Side-chain changes in a minibinder against a Bacillales gamma-glutamylcyclotransferase family protein

The target is a gamma-glutamylcyclotransferase family protein from Bacillales.

Target sequence: MGVMVMEKRHHVFVYGTLRKDDRNHKLLKDAVCIASHCFTEGRLFDSHQGYPFLVQSTDSRVVGELYIVDDAQLSDLDGLEDYNGVGKDNLYNRVEQVIHTGTGDFLAFVYVLPESKNFKNMKLIESGDWFLYQKNQKTSLG

Starting binder: MKKAIMNALRIQNKYYTGEIETAEEVIAAVERIKEENKDDPEVAEYLEKILPNFIAYVRKYEEQ

Computed backbone of the complex, before any changes:
């Protein structure tokens, strides 16, 4: 039996700089968008470095977008998020969570703050919506 | 989230990724999980939602 190369597809939920119209969305430009407005459980924090962190939690929700990506795209996302595998010293960990959309629930990868990291110097984003938060920040300044 | 629910969601995902080619295969697999877990009300209630949502998706996007 010969070696069969199988291209795998993955569901990925994005909530920060990978969202449509944000600076890193180009990594998803060829990906299939399943839902442009959906959510998952978690708390959203402002890192004060121009990007957010999702902290896993069952008592709040984070707004985002859901995509299907191939292995090459997933590798590019892991590179951006500095995810090097289970048990490594990662900037973000990649976990699976349920994503709630208007058309139903999906299981997807989510990049989250590793449990070994603290968030005491980060600001809770009460809305769970990175773009709404950024818009309100700009309105206050202007 | 119970294992049976996670398995049903993974089967649904396989349709979207192309690993399972037909909606009928997904329906059959989820129906089997429903039968295997009929005595667990939490699982039964959740799985009752999965199939109608999936069928609605298929009709909206795949039958255009």
């Amino acid at each position: 039996m010969g070696v069969m190369v199988m291209e795998k597809r993955h569901h990925v939920f994005v909530y920060g700089t990978l969202r449509k119209d944000d600076r890193n969305h180009k990594l998803l430009k060829d990906a299939v968008c399943i839902a442009s407005h959906c959510f998952t459980e978690g708390r959203l924090f402002d890192s004060h470095q121009g990007y957010p962190f999702l902290v896993q939690s069952t008592d709040s929700r984070v707004v985002g977008e859901l995509y299907i990506v191939d292995d090459a795209q997933l590798s590019d996302l892991d590179g951006l998020e500095d995810y090097n595998g289970v048990g490594k010293d990662n900037l973000y960990n990649r976990v699976e969570q349920v994503i709630h959309t208007g058309t139903g629930d999906f299981l997807a990868f989510v990049y989250v703050l590793p449990e070994s990291k603290n968030f005491k110097n980060m600001k809770l984003i009460e809305s769970g919506d990175w773009f709404l938060y950024q818009k309100n920040q700009k309105t206050s300044l202007g | 989230m119970k294992k049976a629910i996670m398995n049903a969601l993974r089967i649904q995902n396989k349709y979207y990724t192309g690993e399972i080619e037909t909606a009928e295969e997904v329906i059959a697999a989820v129906e089997r999980i429903k039968e295997e877990n009929k005595d667990d009300p939490e699982v039964a209630e959740y799985l009752e939602k999965i199939l109608p949502n999936f069928i609605a998706y298929v009709r909206k996007y795949e039958e255009q």

Nothing here was measured in a lab: the structures and the effect of each change are computed predictions.

Introducing M6W, in the binder's first helix, improved predicted binding. The methionine had rested against target L107, and the tryptophan reached both L107 and E96. Binder L9 also gained contact with L107, although binder Y16 and N53 lost contacts. The broader side chain may have covered this patch better, and W6 was kept.

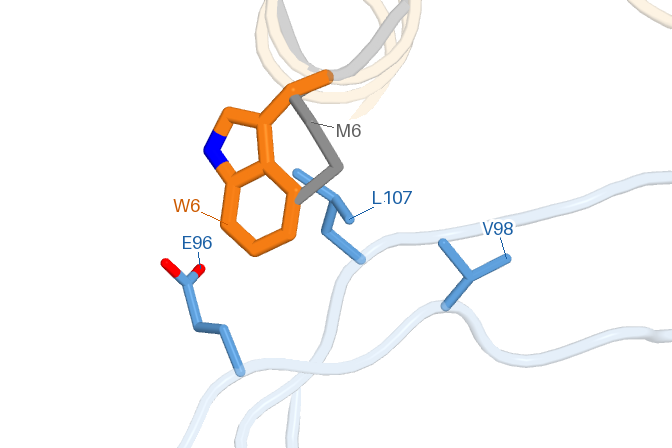
M6W near target E96, V98 and L107, with the old side chain gray, the new one orange and target residues blue. Throughout, dashed lines are the polar contacts of just the one model drawn; the text counts only contacts that most of the models share.

Carrying N53S/R59K, both in helix 3, the modelled complex appeared less stable than the best design so far. Neither original residue had a steady target contact, and the variant could not be placed reliably, so the contacts offered no explanation. The pair was set aside.

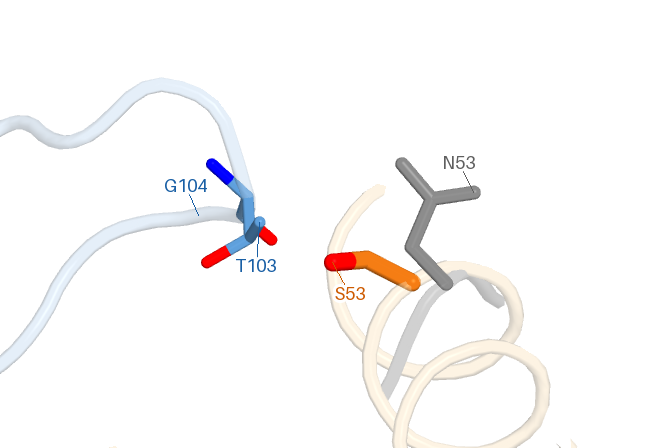
N53S near target T103 and G104, with the variant laid onto the earlier design's pose.

Applied to the W6 design, I50L/E62D in helix 3 was predicted to help binding. Leucine lay against target D105 as isoleucine had, and neither acid at position 62 held a steady contact. Elsewhere, binder Y16 met target I34 and binder Y46 settled against D105. That suggested a small adjustment in fit, though neither change could be credited alone. Both were carried forward.

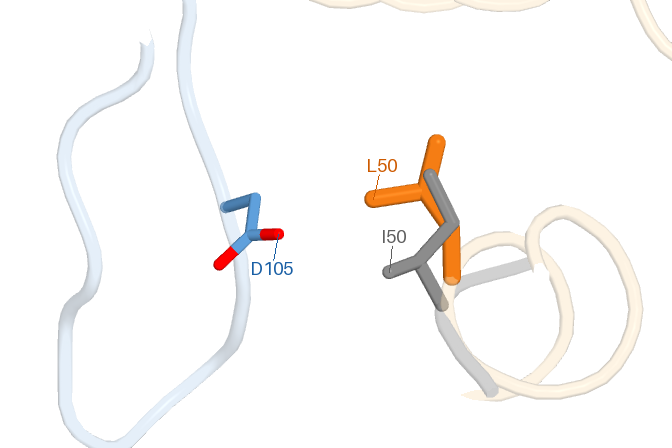
I50L beside target D105.

With T17E/Y46R, predicted binding declined. At the end of helix 1, T17 had touched only target R9, whereas the glutamate also reached H10 and hydrogen bonded to the side chain and backbone of H11. In helix 3, however, Y46 had leaned on target D105 and hydrogen bonded to it, and arginine made no steady contact despite its complementary charge. Losing the tyrosine may have outweighed the new bonds, but the changes were not tested separately.

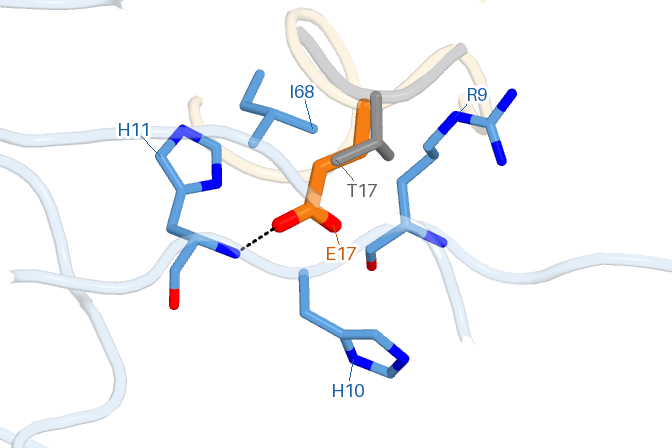
T17E with target R9, H10, H11 and I68.

The complex carrying W6E was predicted to be more stable than the best design so far. The glutamate gave up the tryptophan's contacts with target E96 and L107 and made no steady ones itself, but the binder shifted. Binder N13 now hydrogen bonded to E96, and binder Y16 touched target H11 and formed a backbone-to-backbone hydrogen bond with target R9, while binder Q12 lost its hold on D105 and F106. The benefit probably came from this new seating, and E6 was kept.

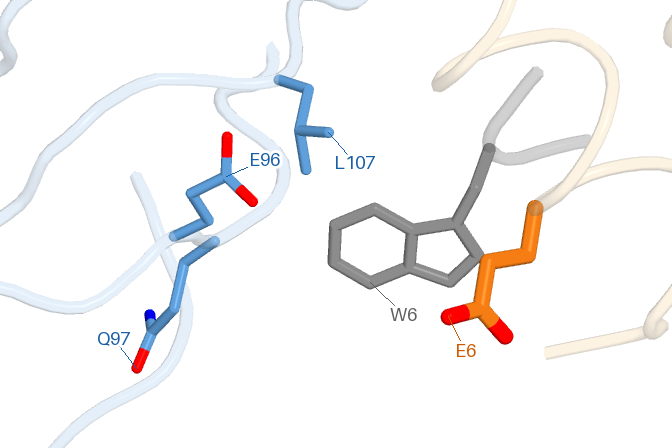
W6E near target E96, Q97 and L107.

D62E, applied next, was predicted to be highly detrimental. In the shifted pose, binder D62 formed a salt bridge with target R9, and glutamate did not keep it. The hydrogen bonds from binder Y16 to R9, N13 to E96 and N53 to the T103 backbone also went, while Q12 and N13 bonded to the target backbone at D105 and L107. The charge was unchanged, so the shorter reach of aspartate seemed to matter in this pose.

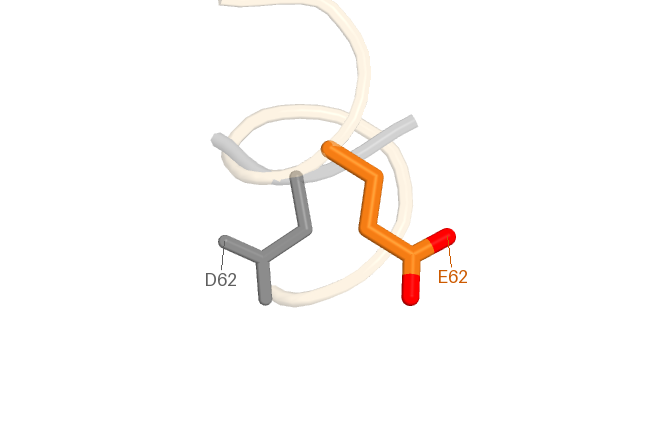
D62E, with the old binder laid onto the new pose and no target residue close enough to be drawn.

Introducing I5E in helix 1 brought a steep drop in predicted binding. I5 had no steady target contact, and the variant had no dependable placement, so no particular lost interaction explained it. Possibly the isoleucine supported the binder's own fold, or a second acid beside E6 was unfavorable.

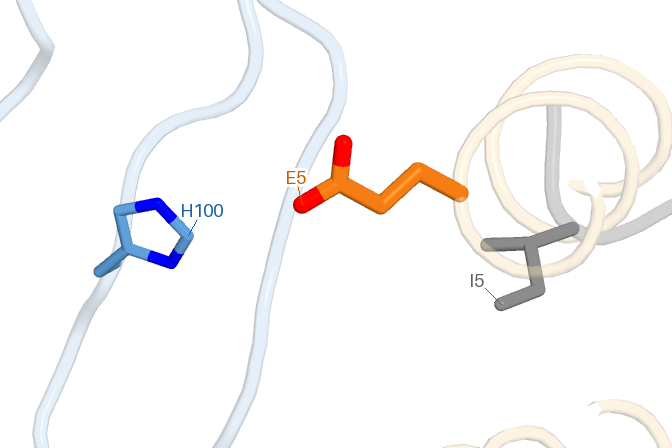
I5E near target H100, with the variant laid onto the earlier design's pose.

With I5E/N53S, the modelled complex again appeared far less stable than the best design so far. Binder N53 had been hydrogen bonding to the backbone of target T103, but the variant's position was too uncertain to tell whether serine did so. Since I5E alone had caused a large drop, this said little about S53.

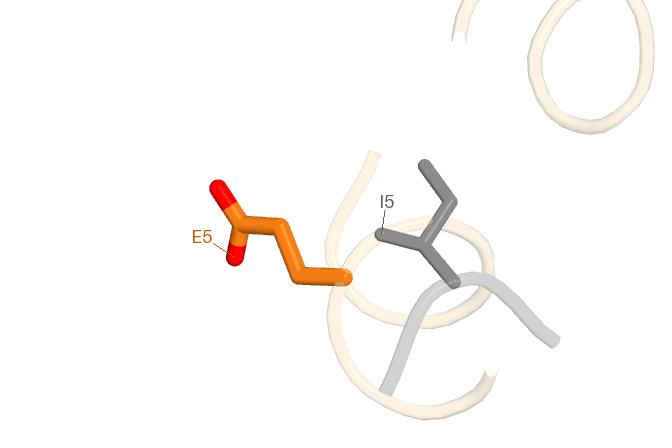
I5E from the I5E/N53S variant, laid onto the earlier design's pose, with no target residue close enough to be drawn.

E6Y was predicted to be detrimental to binding. The tyrosine touched target L107, where glutamate had no steady contact, and the binder shifted again. Binder Q12 and N13 bonded to the target backbone, but N13 lost E96, and Y16 lost both its backbone bond to target R9 and its contact with H11. This largely reversed the effects of W6E. Tryptophan had beaten methionine here, yet both aromatics lost to glutamate, perhaps because contact with L107 from this position favored the earlier seating.

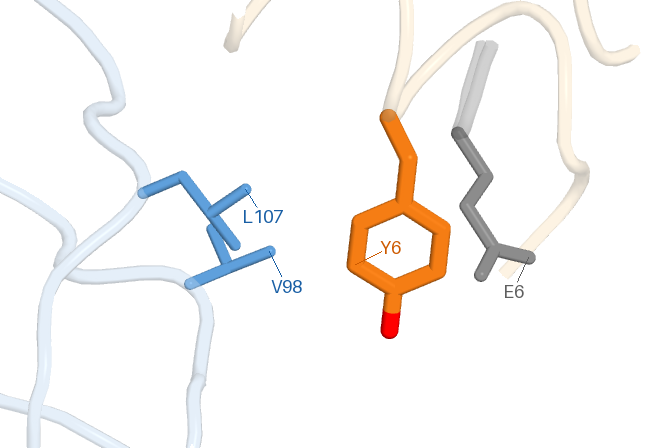
E6Y near target V98 and L107.

Introducing Y46H/N53E lowered predicted binding sharply. Binder Y46 had hydrogen bonded to target D105 and N53 to the T103 backbone, and both bonds disappeared. The binder took a different pose, with H46 making no steady contact and E53 only grazing target H37, F39 and G102. Histidine is shorter than tyrosine and glutamate cannot normally donate a hydrogen bond, so either could have contributed.

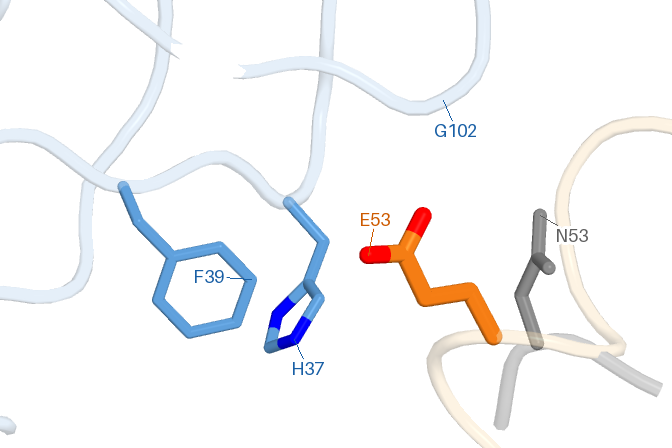
N53E with target H37, F39 and G102, the old binder laid onto the new pose.

Carrying N13L/Y15G in helix 1, the complex was computed to be much less stable. Binder N13 had bonded to target E96 and rested on L107, while Y15 only brushed target R9. No trustworthy pose emerged for the variant. Leucine has no side-chain hydrogen bonding and glycine tends to weaken a helix, but their effects could not be separated.

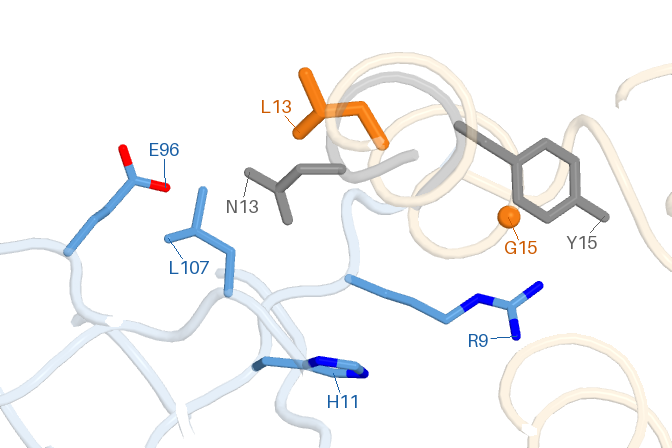
N13L/Y15G with target R9, H11, E96 and L107.

Applied to the current best design, N53S/R59K was predicted to be strongly beneficial. Serine kept the asparagine's hydrogen bond to the target T103 backbone, and position 59 had no steady contact before or after. Binder N13 switched from target E96 to the L107 backbone, and binder Y61 lost contact with target I68. A shorter side chain at 53 may have fitted the target loop better, though the contacts hardly explained so large a gain and K59 may have shared in it. The same pair had fared worse before L50, D62 and E6 were present, so its value evidently depended on the background. Both changes were kept.

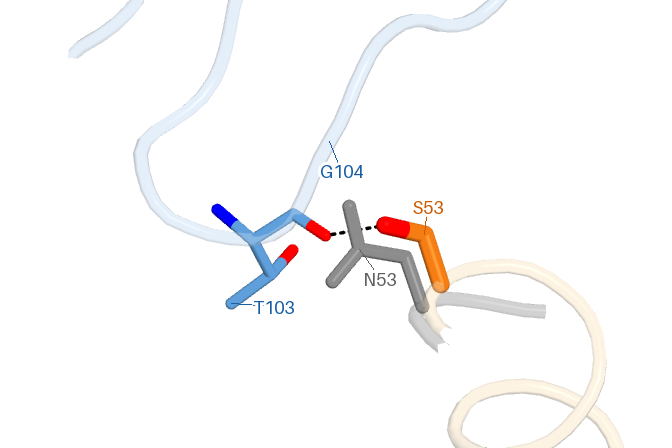
N53S beside target T103 and G104.

Introducing T17F caused a large decline in predicted binding. The threonine had made only glancing contact with target K8, R9 and H10, and the variant could not be positioned with any certainty. A rigid, hydrophobic ring may have been a poor match for this polar stretch.

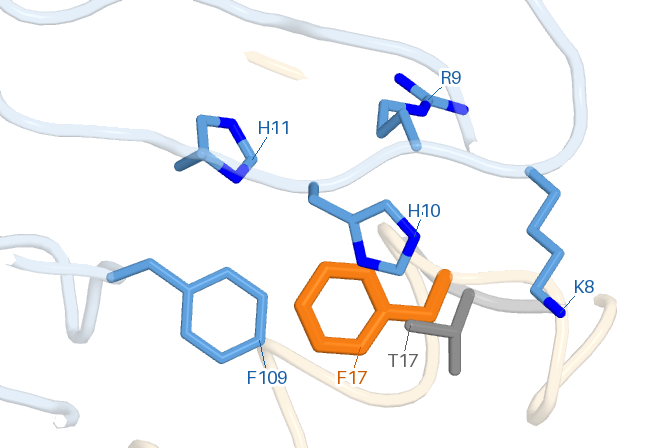
T17F near target K8, R9, H10, H11 and F109, with the variant laid onto the earlier design's pose.

The modelled complex with A29E/D62E appeared far less stable than the best design so far. Position 29, in helix 2, had no steady target contact as either residue. Glutamate at 62 again lost the salt bridge to target R9, and the binder adopted a different pose. That matched the earlier drop with D62E alone, leaving the effect of A29E unknown.

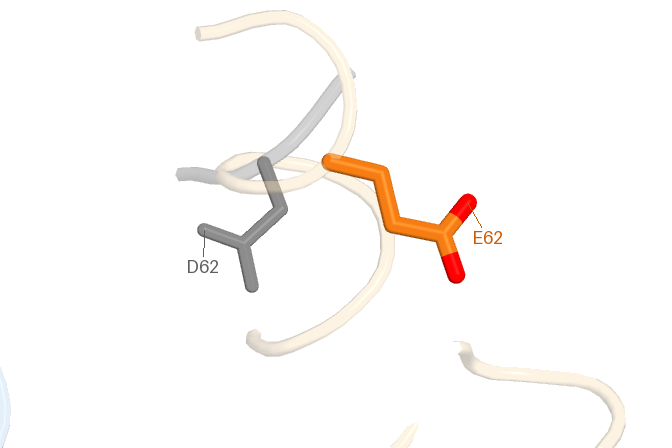
D62E from the A29E/D62E variant, with the old binder laid onto the new pose and no target residue close enough to be drawn.

Y16E, in helix 1, was predicted to harm binding badly. Like the tyrosine, glutamate touched target R9 and H11 and held the backbone bond to R9, and it even added a salt bridge to that arginine. Binder L9 lost target L107, while N13 gained contact with it and binder Y57 met target I34. These contacts did not readily explain the drop. The ring may have covered R9 and H11 better, or the new acid may have competed with binder D62.

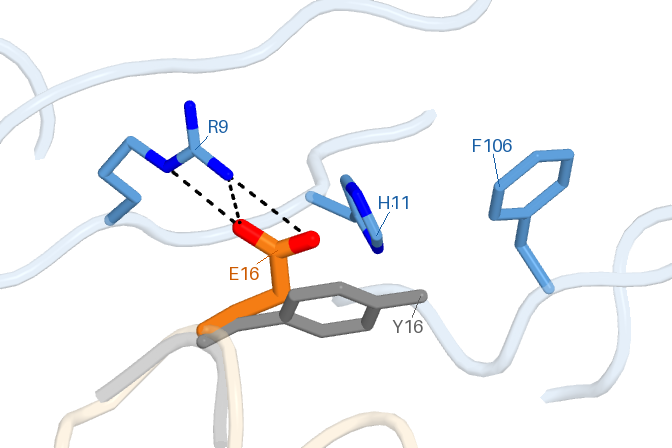
Y16E with target R9, H11 and F106.

With T22S/D62E, predicted binding fell steeply. Position 22, in a binder loop, made no steady target contact either way, while position 62 once more lost target R9. The binder shifted, breaking the hydrogen bonds from its Y16, S53 and Y57 to target R9, T103 and H11, respectively. D62E was the likely cause, given its effect alone.

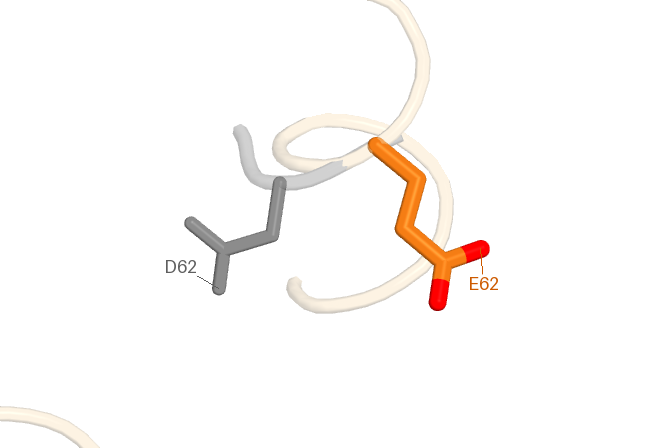
D62E from the T22S/D62E variant, with the old binder laid onto the new pose and no target residue close enough to be drawn.

Carrying N13Y, the complex was predicted to be far less stable. The asparagine had hydrogen bonded to the backbone of target L107, whereas tyrosine merely lay against that residue. Binder L9 and Q12 gained contacts with target D105, but binder Y16 lost its backbone bond to R9. Together with the leucine variant, this suggested that position 13 suited a compact polar side chain.

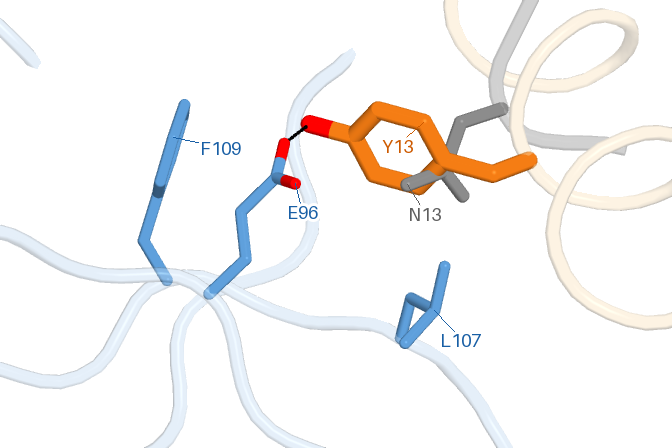
N13Y with target E96, L107 and F109.

The best design overall combined M6E/I50L/N53S/R59K/E62D. It was predicted to bind far better than the starting binder, with a confidently modelled interface.

Final binder: MKKAIENALRIQNKYYTGEIETAEEVIAAVERIKEENKDDPEVAEYLEKLLPSFIAYVKKYDEQ

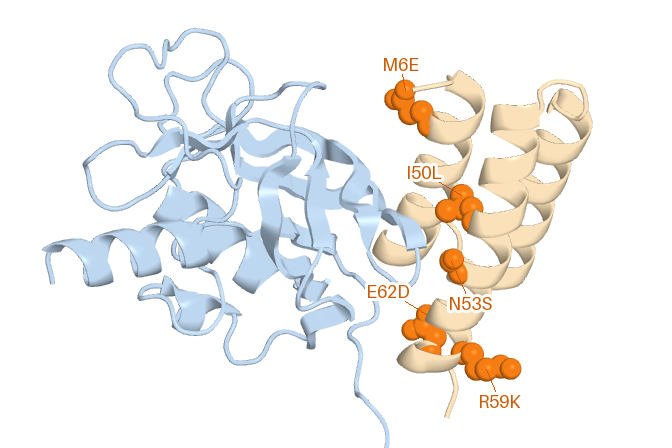
The whole final complex, with the target pale blue, the binder pale orange and the side chains that differ from the start as orange spheres.

Against this target, the predictions favored a binder that used helices 1 and 3 to grip both the region around target R9 and H11 and the stretch from T103 to L107. At the first, they favored a short acid at binder position 62 to pair with R9, and tyrosine at 16 to lie over R9 and H11 while bonding backbone to backbone. Binder Y57 also hydrogen bonded to both residues and rested on target F106, and binder Y61 covered target V3, V5 and V32, though neither tyrosine was varied.

Along the second stretch, the favored side chains were hydrogen bond donors of suitable length: asparagine at binder position 13 for the L107 backbone, tyrosine at 46 for D105, and serine at 53 for the T103 backbone. The evidence for the last two came only from paired changes. Binder M1 against target V98, L9 against L107 and the salt bridge from R10 to target E96 completed the interface, also untested.

The predictions favored keeping isoleucine at binder position 5 and glutamate over an aromatic at 6, although neither held a steady contact. They went against glutamate at 5, 16 or, in the final pose, 62, and against bulky rings at 13 or 17. An added contact or salt bridge was no guarantee of improvement, and several of the losing variants shared the loss of the backbone bond between binder Y16 and target R9.